User: The target is a multidrug ABC transporter ATP-binding protein from Micromonosporaceae: MALVAAATVRSDPSPPDIVGGPPMLTVRRAQRRFGRRVIFTDLDLDVPVGGRVFLGGSNGSGKTTLLRCLSGTLTLSAGQATVGGHPVGSLPARRLTGVCLAPEQGLYEKLSARENVALVARLRLPRRAVRPAVARVEAELDLTGYATVPVERCSAGMRARVSIARALVAEPALLLLDEPGRSLDDRSRLLLWQALDRRPELACVIASHLADDRGRCQSSLTLAATR

The starting design is this nanobody: EVQLVESGGGVVQPGGSLRLSCAASGFTFSIKAISWVRQAPGKGPEWVSYILFRPGFKRYADSVKGRFTISRDNSKNTLYLQMNSLRPEDTALYYCAKPGRGESPGKFDLSSQGTLVTVSS

This is the structural model for those sequences.
Amino acid sequence: MALVAAATVRSDPSPPDIVGGPPMLTVRRAQRRFGRRVIFTDLDLDVPVGGRVFLGGSNGSGKTTLLRCLSGTLTLSAGQATVGGHPVGSLPARRLTGVCLAPEQGLYEKLSARENVALVARLRLPRRAVRPAVARVEAELDLTGYATVPVERCSAGMRARVSIARALVAEPALLLLDEPGRSLDDRSRLLLWQALDRRPELACVIASHLADDRGRCQSSLTLAATR
Amino acid sequence: EVQLVESGGGVVQPGGSLRLSCAASGFTFSIKAISWVRQAPGKGPEWVSYILFRPGFKRYADSVKGRFTISRDNSKNTLYLQMNSLRPEDTALYYCAKPGRGESPGKFDLSSQGTLVTVSS
């Protein structure tokens, strides 16, 4: 039996020595494999409170796989990661994490745009906070014009904005976005970044191919393509 | 003009309590995670606690867990640090600090001057 050579991963240097508390996201010597195929290995990453990390690399380099591990929907093969000091996959970590990994997919097709967003809000927030939180993200992502329209009738761009609103509605401390601009026109991209700018405490890991997206992040992590 | 002004320091005996306040002015109450930081005599700064504006998540240094409670009153733009079961090693200058906008995350761009807490028998 043979081991597949791992992709080499490097992150940008940490900020200097001012004590601002522990990182929101920590990743230590993380590995994910599928059988003999190693997607990434020996990965280290810190994302401070309010930090934005650009996750770069070609298609097939393991960006989506890493984000699935950090969201807790896929188990790391080795190493560990925490959100707010809680292991990824644990309930406390999931409660702090917003996820938008397939913006055109993964919505409840027969439910309206609002109902998709509200479902997450009801699962994560106290009852009294649900309506204000839903209203906030609807306004920020400009969903009002189709809030009652079933998602199956929404365009890819409309669905992407619903997915982003769903990821933000529970007021996460960490946001994981996979290629959010793929389905978004220029206005929708503006709305996304404005929503993130309103959340200076929100830590983000954003997988993208766009140079403009890199320029909006403080650091980057580039994954190498696997075979 | 953005300011952070703290108060509430003093001298207490071991086991005593103090409540520190940090009032923010000159900016919107949608401020970033504000931290309490302390610096003991002859030592470097030590992060104590922060509270996020949303989702209201709180985090504490291991040395103070269970004894200190951070809170905020958004109507007064004020943060509090309730310090219970104080020990001599809690003696320090305590200040509040916020991270910079658009600067490296994890760095503070504004801090208060500090209020001295002395715990001695």
């Amino acid at each position: 039996m043979a081991l597949v050579a791992a992709a080499t991963v490097r992150s940008d240097p940490s900020p200097p020595d001012i004590v601002g508390g522990p990182p929101m996201l920590t990743v230590r010597r993380a590995q994910r494999r599928f059988g003999r195929r190693v997607i990434f290995t020996d990965l280290d990453l810190d994302v401070p409170v309010g930090g934005r990390v650009f996750l770069g690399g070609s298609n097939g380099s393991g960006k989506t796989t890493l984000l699935r591990c950090l969201s807790g929907t896929l188990t790391l093969s080795a190493g560990q990661a925490t959100v707010g000091g809680h292991p990824v996959g644990s309930l406390p970590a999931r409660r702090l994490t917003g996820v938008c990994l397939a913006p055109e997919q993964g919505l409840y097709e027969k439910l309206s745009a609002r109902e998709n967003v509200a479902l997450v809000a009801r699962l994560r927030l106290p009852r009294r906070a649900v309506r204000p939180a839903v209203a906030r993200v609807e306004a920020e992502l400009d969903l009002t014009g189709y809030a009652t329209v079933p998602v199956e009738r929404c365009s890819a761009g409309m669905r992407a904005r619903v997915s982003i609103a769903r990821a933000l509605v529970a007021e996460p401390a960490l946001l994981l976005l996979d290629e959010p601009g793929r389905s978004l026109d220029d206005r929708s991209r503006l709305l996304l970044w404005q929503a993130l700018d309103r959340r200076p405490e929100l830590a983000c890991v954003i997988a993208s191919h766009l140079a403009d997206d890199r320029g909006r992040c403080q650091s980057s992590l580039t994954l190498a393509a696997t075979r | 003009e953005v300011q952070l002004v703290e108060s509430g320091g003093g001298v207490v005996q071991p086991g005593g309590s103090l409540r520190l306040s940090c009032a923010a002015s000159g900016f919107t109450f949608s401020i970033k995670a504000i931290s309490w930081v302390r610096q003991a005599p002859g030592k470097g700064p030590e992060w104590v606690s922060y509270i996020l504006f949303r989702p209201g998540f709180k985090r504490y240094a291991d040395s103070v867990k269970g004894r200190f409670t951070i809170s905020r009153d958004n109507s007064k733009n004020t943060l509090y640090l309730q310090m219970n079961s104080l020990r001599p090693e809690d003696t320090a200058l305590y200040y509040c600090a916020k991270p910079g906008r658009g600067e490296s995350p994890g760095k503070f761009d504004l801090s208060s001057q500090g209020t001295l807490v002395t715990v001695s028998s």

How does it sit?

Expert: Numbering each chain sequentially, binder Trp47 and Phe108 lie along target loop Ile18–Pro22. Binder Ala33 and Leu52 meet target Glu201, Arg54 forms a salt bridge with target Glu171, and Phe57 rests against target Met24, Gly84 and Leu96. All structures and binding outcomes here are computed, with no experiment behind them.

User: Taking that as the parent sequence, would the binder mutations Ala33→Val + Leu52→Ser be worth keeping?

Expert: No, predicted binding declines sharply. Both original residues touch target Glu201, and the design has no reliable pose. Valine may crowd that spot, or serine may leave it underfilled.

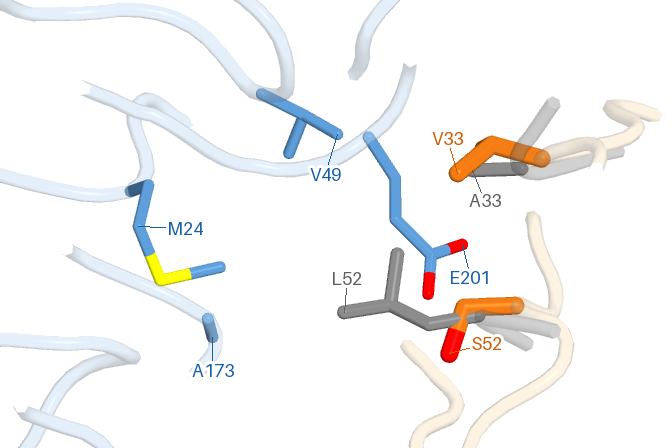
Ala33→Val + Leu52→Ser near target Val49 and Glu201, with old side chains gray, new ones orange and target residues blue. The close-ups each come from a single predicted structure, whose polar contacts are dashed; the text goes by what most predictions agree on, which may be fewer bonds.

User: Would it bind better or worse after Arg59→Phe + Lys107→Val?

Expert: Much worse, the predictions say. No dependable pose emerges. Phenylalanine cannot reproduce Arg59's hydrogen bond to the backbone of target Pro23, while Lys107 only grazes target Pro15.

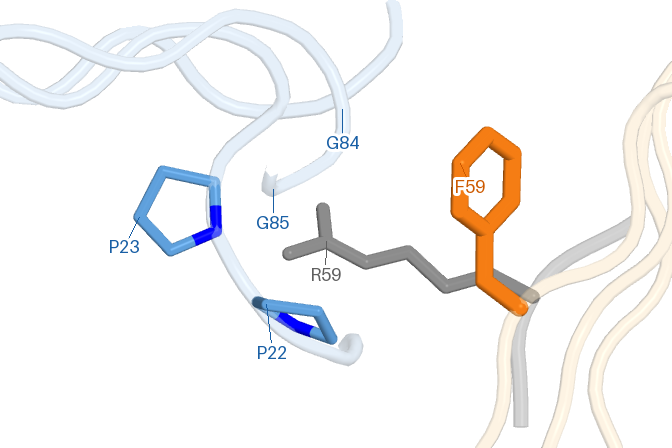
Arg59→Phe near target Pro22, Pro23 and Gly84.

User: How would you describe the impact of Ala33→Arg + Arg59→His?

Expert: Strongly negative, as modelled. The binder cannot be placed with confidence. Arginine may be too bulky beside target Glu201, or histidine too short to reach target Pro23.

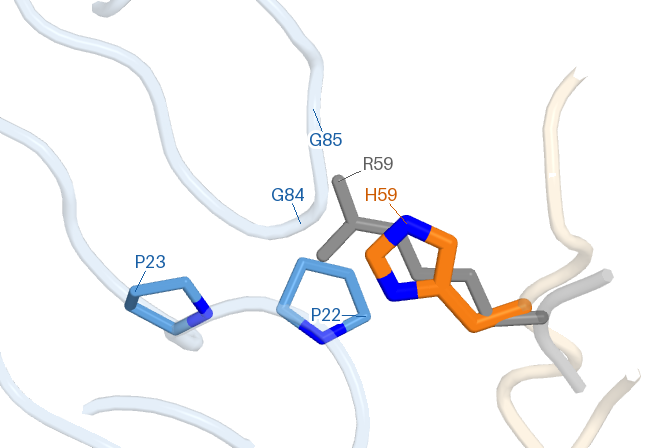
Arg59→His beside target Pro22, Pro23 and Gly84.

User: Is Leu52→Gln + Pro55→Arg deleterious?

Expert: Yes, it is predicted to be severely so. There is no trustworthy pose to inspect. Glutamine may disturb the packing against target Glu201, and removing proline may loosen the binder loop.

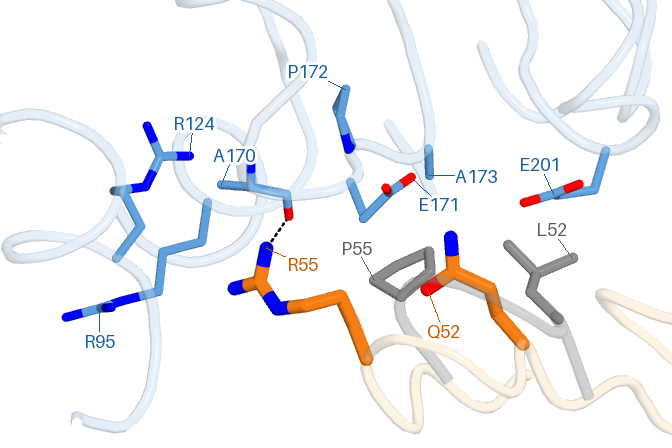
Leu52→Gln + Pro55→Arg near target Glu171, Ala173 and Glu201.

User: Would Phe57→Leu + Pro105→Arg be worth adopting?

Expert: Not especially; predicted binding barely changes. Arg105 trades proline's packing on target Pro48 and Gly51 for hydrogen bonds to target Gly50 and Gln218, while the smaller Leu57 loses target Gly84. Gains and losses may cancel.

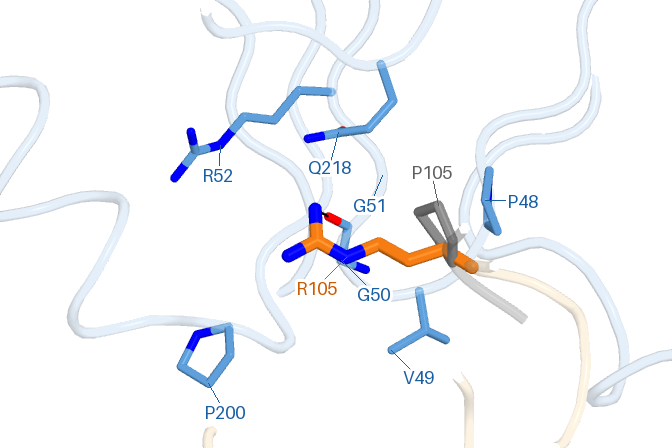
Pro105→Arg near target Gly50, Arg52 and Gln218.

User: Better or worse after Ile31→His + Pro55→Arg?

Expert: Neither; binding is expected to be similar. His31 stays peripheral. Arg55 adds hydrogen bonds to the backbone of target Arg95 and Ala170, but Ala33 loses target Glu201. Tolerance of Arg55 here casts suspicion on Gln52 in the earlier pairing.

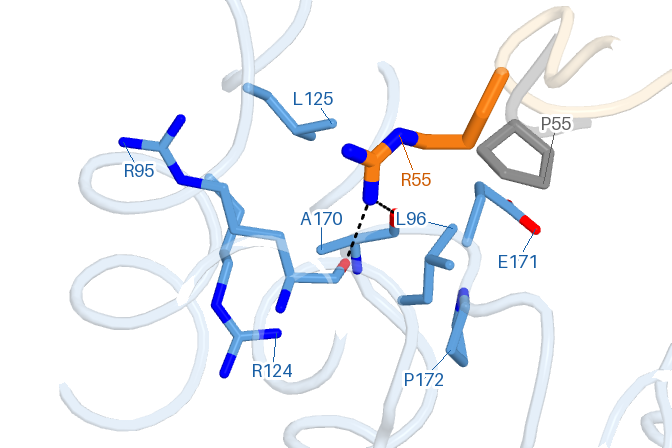
Pro55→Arg near target Arg95, Ala170 and Glu171.

User: What is the impact of Leu52→Arg + Arg54→Glu?

Expert: Very negative, by prediction. No convincing pose remains. Glu54 would face target Glu171 with a like charge in place of a salt bridge, and arginine may not fit leucine's space.

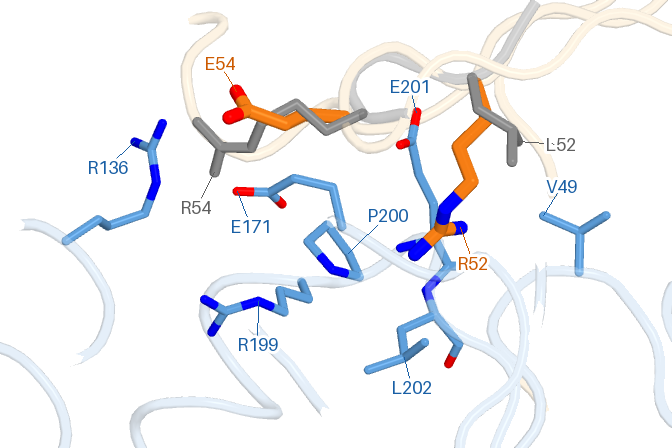
Leu52→Arg + Arg54→Glu laid onto the parent's pose, near target Arg136, Glu171 and Glu201.

User: Is Lys32→Arg + Phe108→Ile deleterious?

Expert: No, it is predicted to be advantageous, and this design becomes the parent sequence. Ile108 gives up packing on target Val19 but forms a backbone-to-backbone hydrogen bond with target Ile18. As the pose shifts, Trp47 bonds to the backbone of target Gly20 and Leu110 meets target Ile18, while position 32 eases off target Pro200. Isoleucine may let the target loop settle closer, though neither mutation is tested alone.

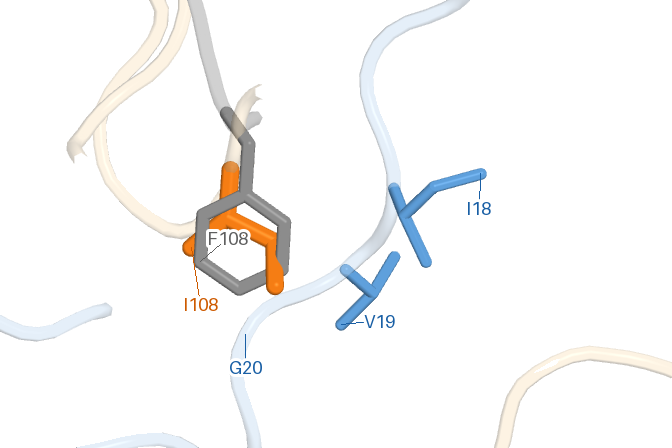
Phe108→Ile beside target Ile18, Val19 and Gly20, with the old binder laid onto the new pose.

User: Would Tyr50→Ile + Leu52→Tyr be worth keeping?

Expert: No, computed binding falls steeply. Position 50 loses target Val49, and Tyr52 leaves target Glu201 for target Met24 and Val49. The relocated aromatic ring apparently cannot substitute for the original arrangement.

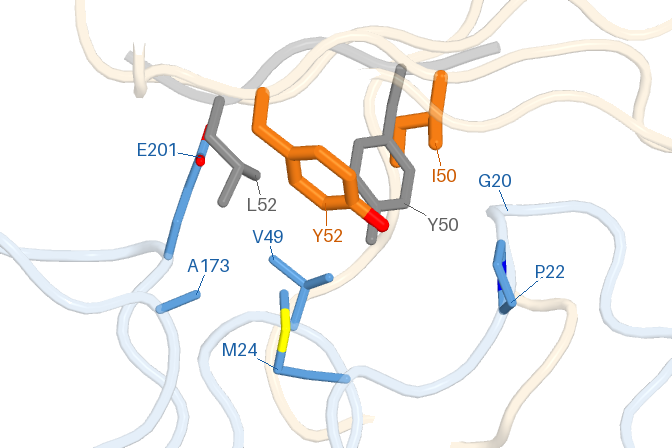
Tyr50→Ile + Leu52→Tyr near target Met24, Val49 and Glu201.

User: Does it bind better or worse with Leu52→Ile + Ile108→Trp?

Expert: About the same, as modelled. Ile52 still leans on target Glu201, suggesting that a similarly sized aliphatic residue suffices. Trp108 loses isoleucine's packing, and its backbone hydrogen bond moves to target Val19.

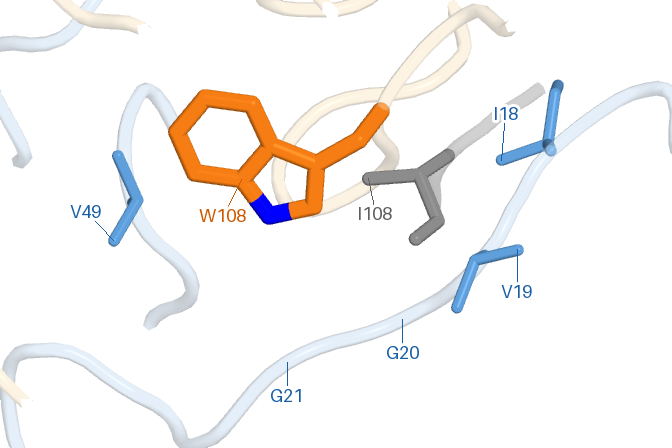
Ile108→Trp beside target Ile18, Val19 and Gly20.

User: How would you describe the effect of Arg32→Lys + Arg54→Gly?

Expert: Negative, according to the prediction. Lys32 remains marginal, and Gly54 makes a backbone hydrogen bond to target Glu201 but loses the salt bridge to target Glu171. Trp47 also slips off target Gly20, so the cause is unclear.

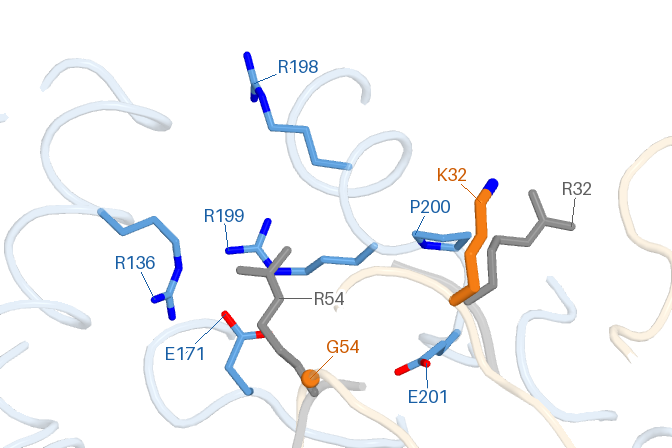
Arg32→Lys + Arg54→Gly near target Glu171 and Glu201.

User: Does Pro55→Gln + Ile108→Leu harm binding?

Expert: No, it is predicted to be neutral. Position 55 moves from target Ala173 to neighbouring Pro172. Leu108 loses the bond to target Ile18 but lies against target Val19 and Gly20, which may compensate.

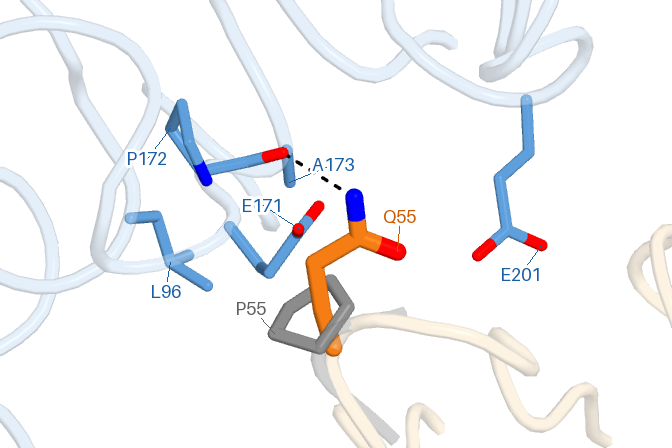
Pro55→Gln near target Pro172 and Ala173.

User: Is Phe57→Tyr + Gly100→Tyr worth adopting?

Expert: No, modelled binding declines. Tyr57 gains a hydrogen bond to the backbone of target Gly84 but loses target Met24, and Tyr100 merely brushes target Pro16. Losing hydrophobic contact or glycine's flexibility could be responsible.

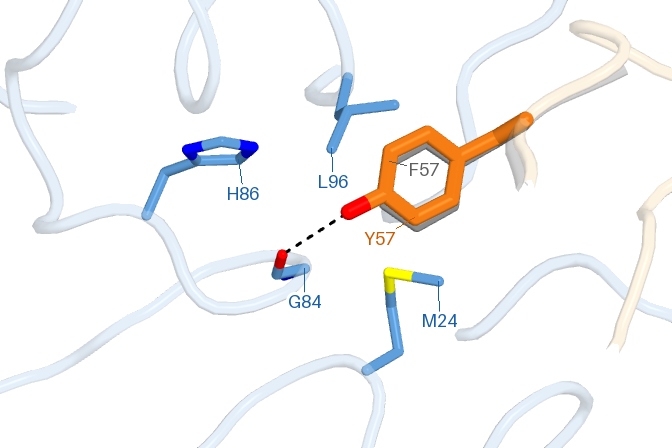
Phe57→Tyr among target Met24, Gly84 and Leu96.

User: Better or worse after Arg54→Gly + Asp109→Gly?

Expert: Neither, by prediction. Gly54 again exchanges the salt bridge for a backbone bond to target Glu201, and Gly109 sheds only faint contacts. Ser35 picks up target Val19. The salt bridge therefore seems dispensable in this setting.

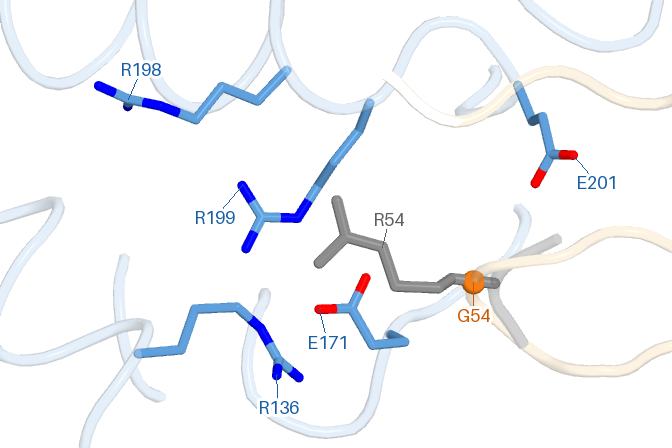
Arg54→Gly near target Arg136, Glu171 and Glu201.

User: What impact does Gly100→Asn + Leu110→Thr have?

Expert: A negative one, as computed. Neither new residue holds a lasting target contact, so leucine's packing on target Ile18 disappears, and Trp47 loses target Gly20. Threonine may be too small and polar, or position 100 may need glycine.

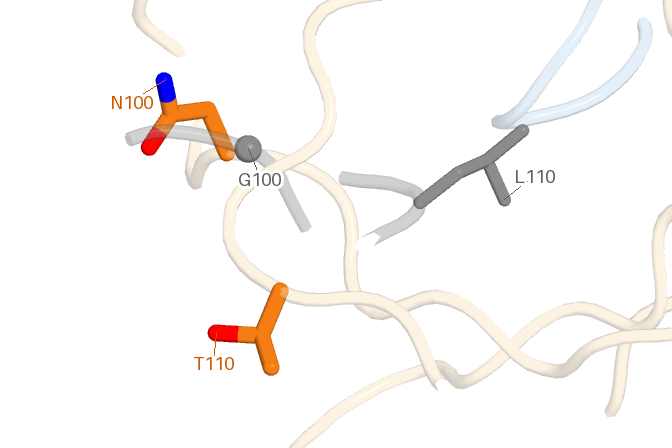
Gly100→Asn + Leu110→Thr, with the old binder laid onto the new pose and no target residue close enough to draw.

User: Is Arg54→Lys + Pro55→Thr deleterious?

Expert: Yes, predicted binding is far worse. Lys54 stays near positively charged target Arg136 without bridging to target Glu171, while Thr55 adds contact with target Pro172. Unlike glycine, lysine may keep the repulsion without the reward, although threonine or the shifted pose could contribute.

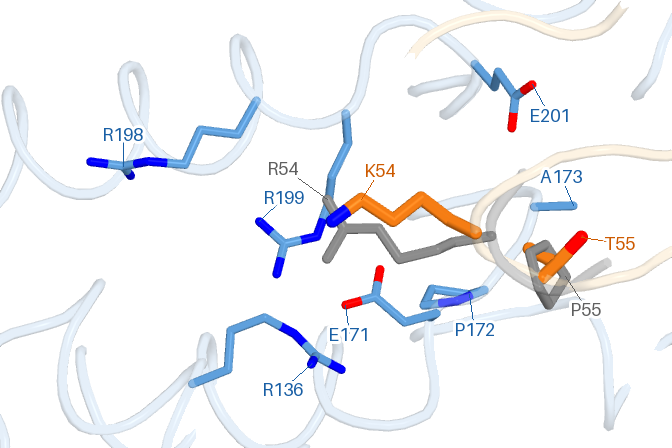
Arg54→Lys + Pro55→Thr near target Arg136, Glu171 and Pro172.

User: Would Ser104→Arg + Pro105→Arg be worth keeping?

Expert: Yes, predicted binding improves, and both mutations join the parent sequence. Where proline only packs, Arg105 hydrogen-bonds to the backbone of target Gly50, Leu196, Arg199 and Leu202. Its guanidinium group suits backbone carbonyls, perhaps outweighing repulsion from nearby target Arg52. Position 104 has no stable contact before or after, but Arg32 gains a salt bridge to target Glu171. Arg105 also appears in an earlier neutral design, so context probably matters.

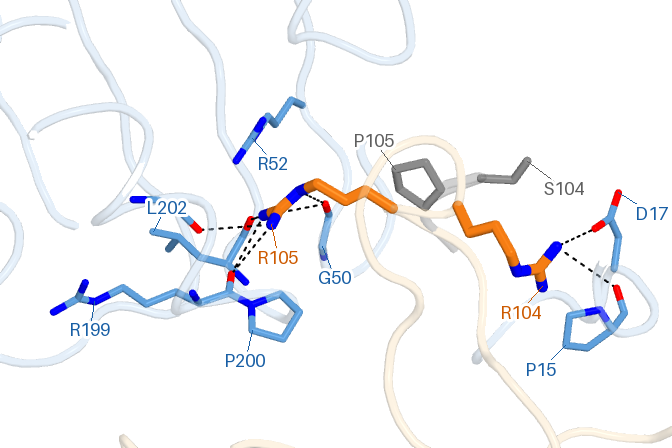
Ser104→Arg + Pro105→Arg near target Gly50, Leu196, Arg199 and Leu202.

User: Which design is best overall?

Expert: The one carrying Lys32→Arg + Ser104→Arg + Pro105→Arg + Phe108→Ile, predicted to bind far better than the start, with a confidently modelled interface: EVQLVESGGGVVQPGGSLRLSCAASGFTFSIRAISWVRQAPGKGPEWVSYILFRPGFKRYADSVKGRFTISRDNSKNTLYLQMNSLRPEDTALYYCAKPGRGERRGKIDLSSQGTLVTVSS

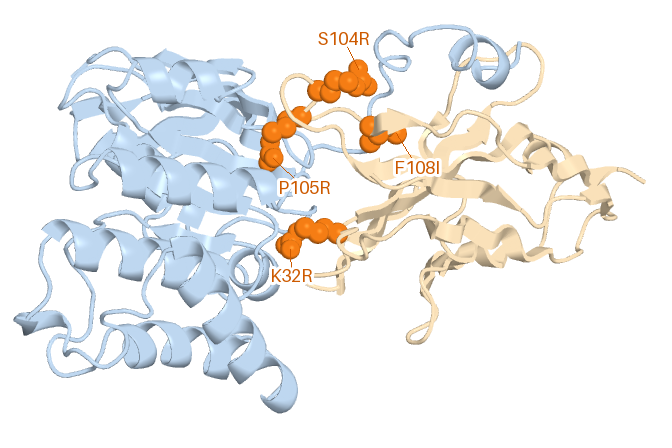
The final complex, with the target pale blue, the binder pale orange and side chains that differ from the start as orange spheres.

User: What does this target want from a binder?

Expert: The predictions favor an aromatic face: Trp47 on target Gly20–Pro22, Tyr50 on target Val49, and Phe57 on target Met24 and Leu96, with Arg59 alongside. Against target Glu201 they favor small Ala33 and leucine or isoleucine at 52. Arginine suits position 32, near the target's glutamates, and 105, among its backbone carbonyls. Position 108 accepts isoleucine, leucine or tryptophan, and Gly100 and Leu110 seem best retained.

Because the mutations come in pairs, individual preferences are inferences. The predictions argue against bulk at 33, polar or aromatic residues at 52, lysine or glutamate at 54, and rings at 59.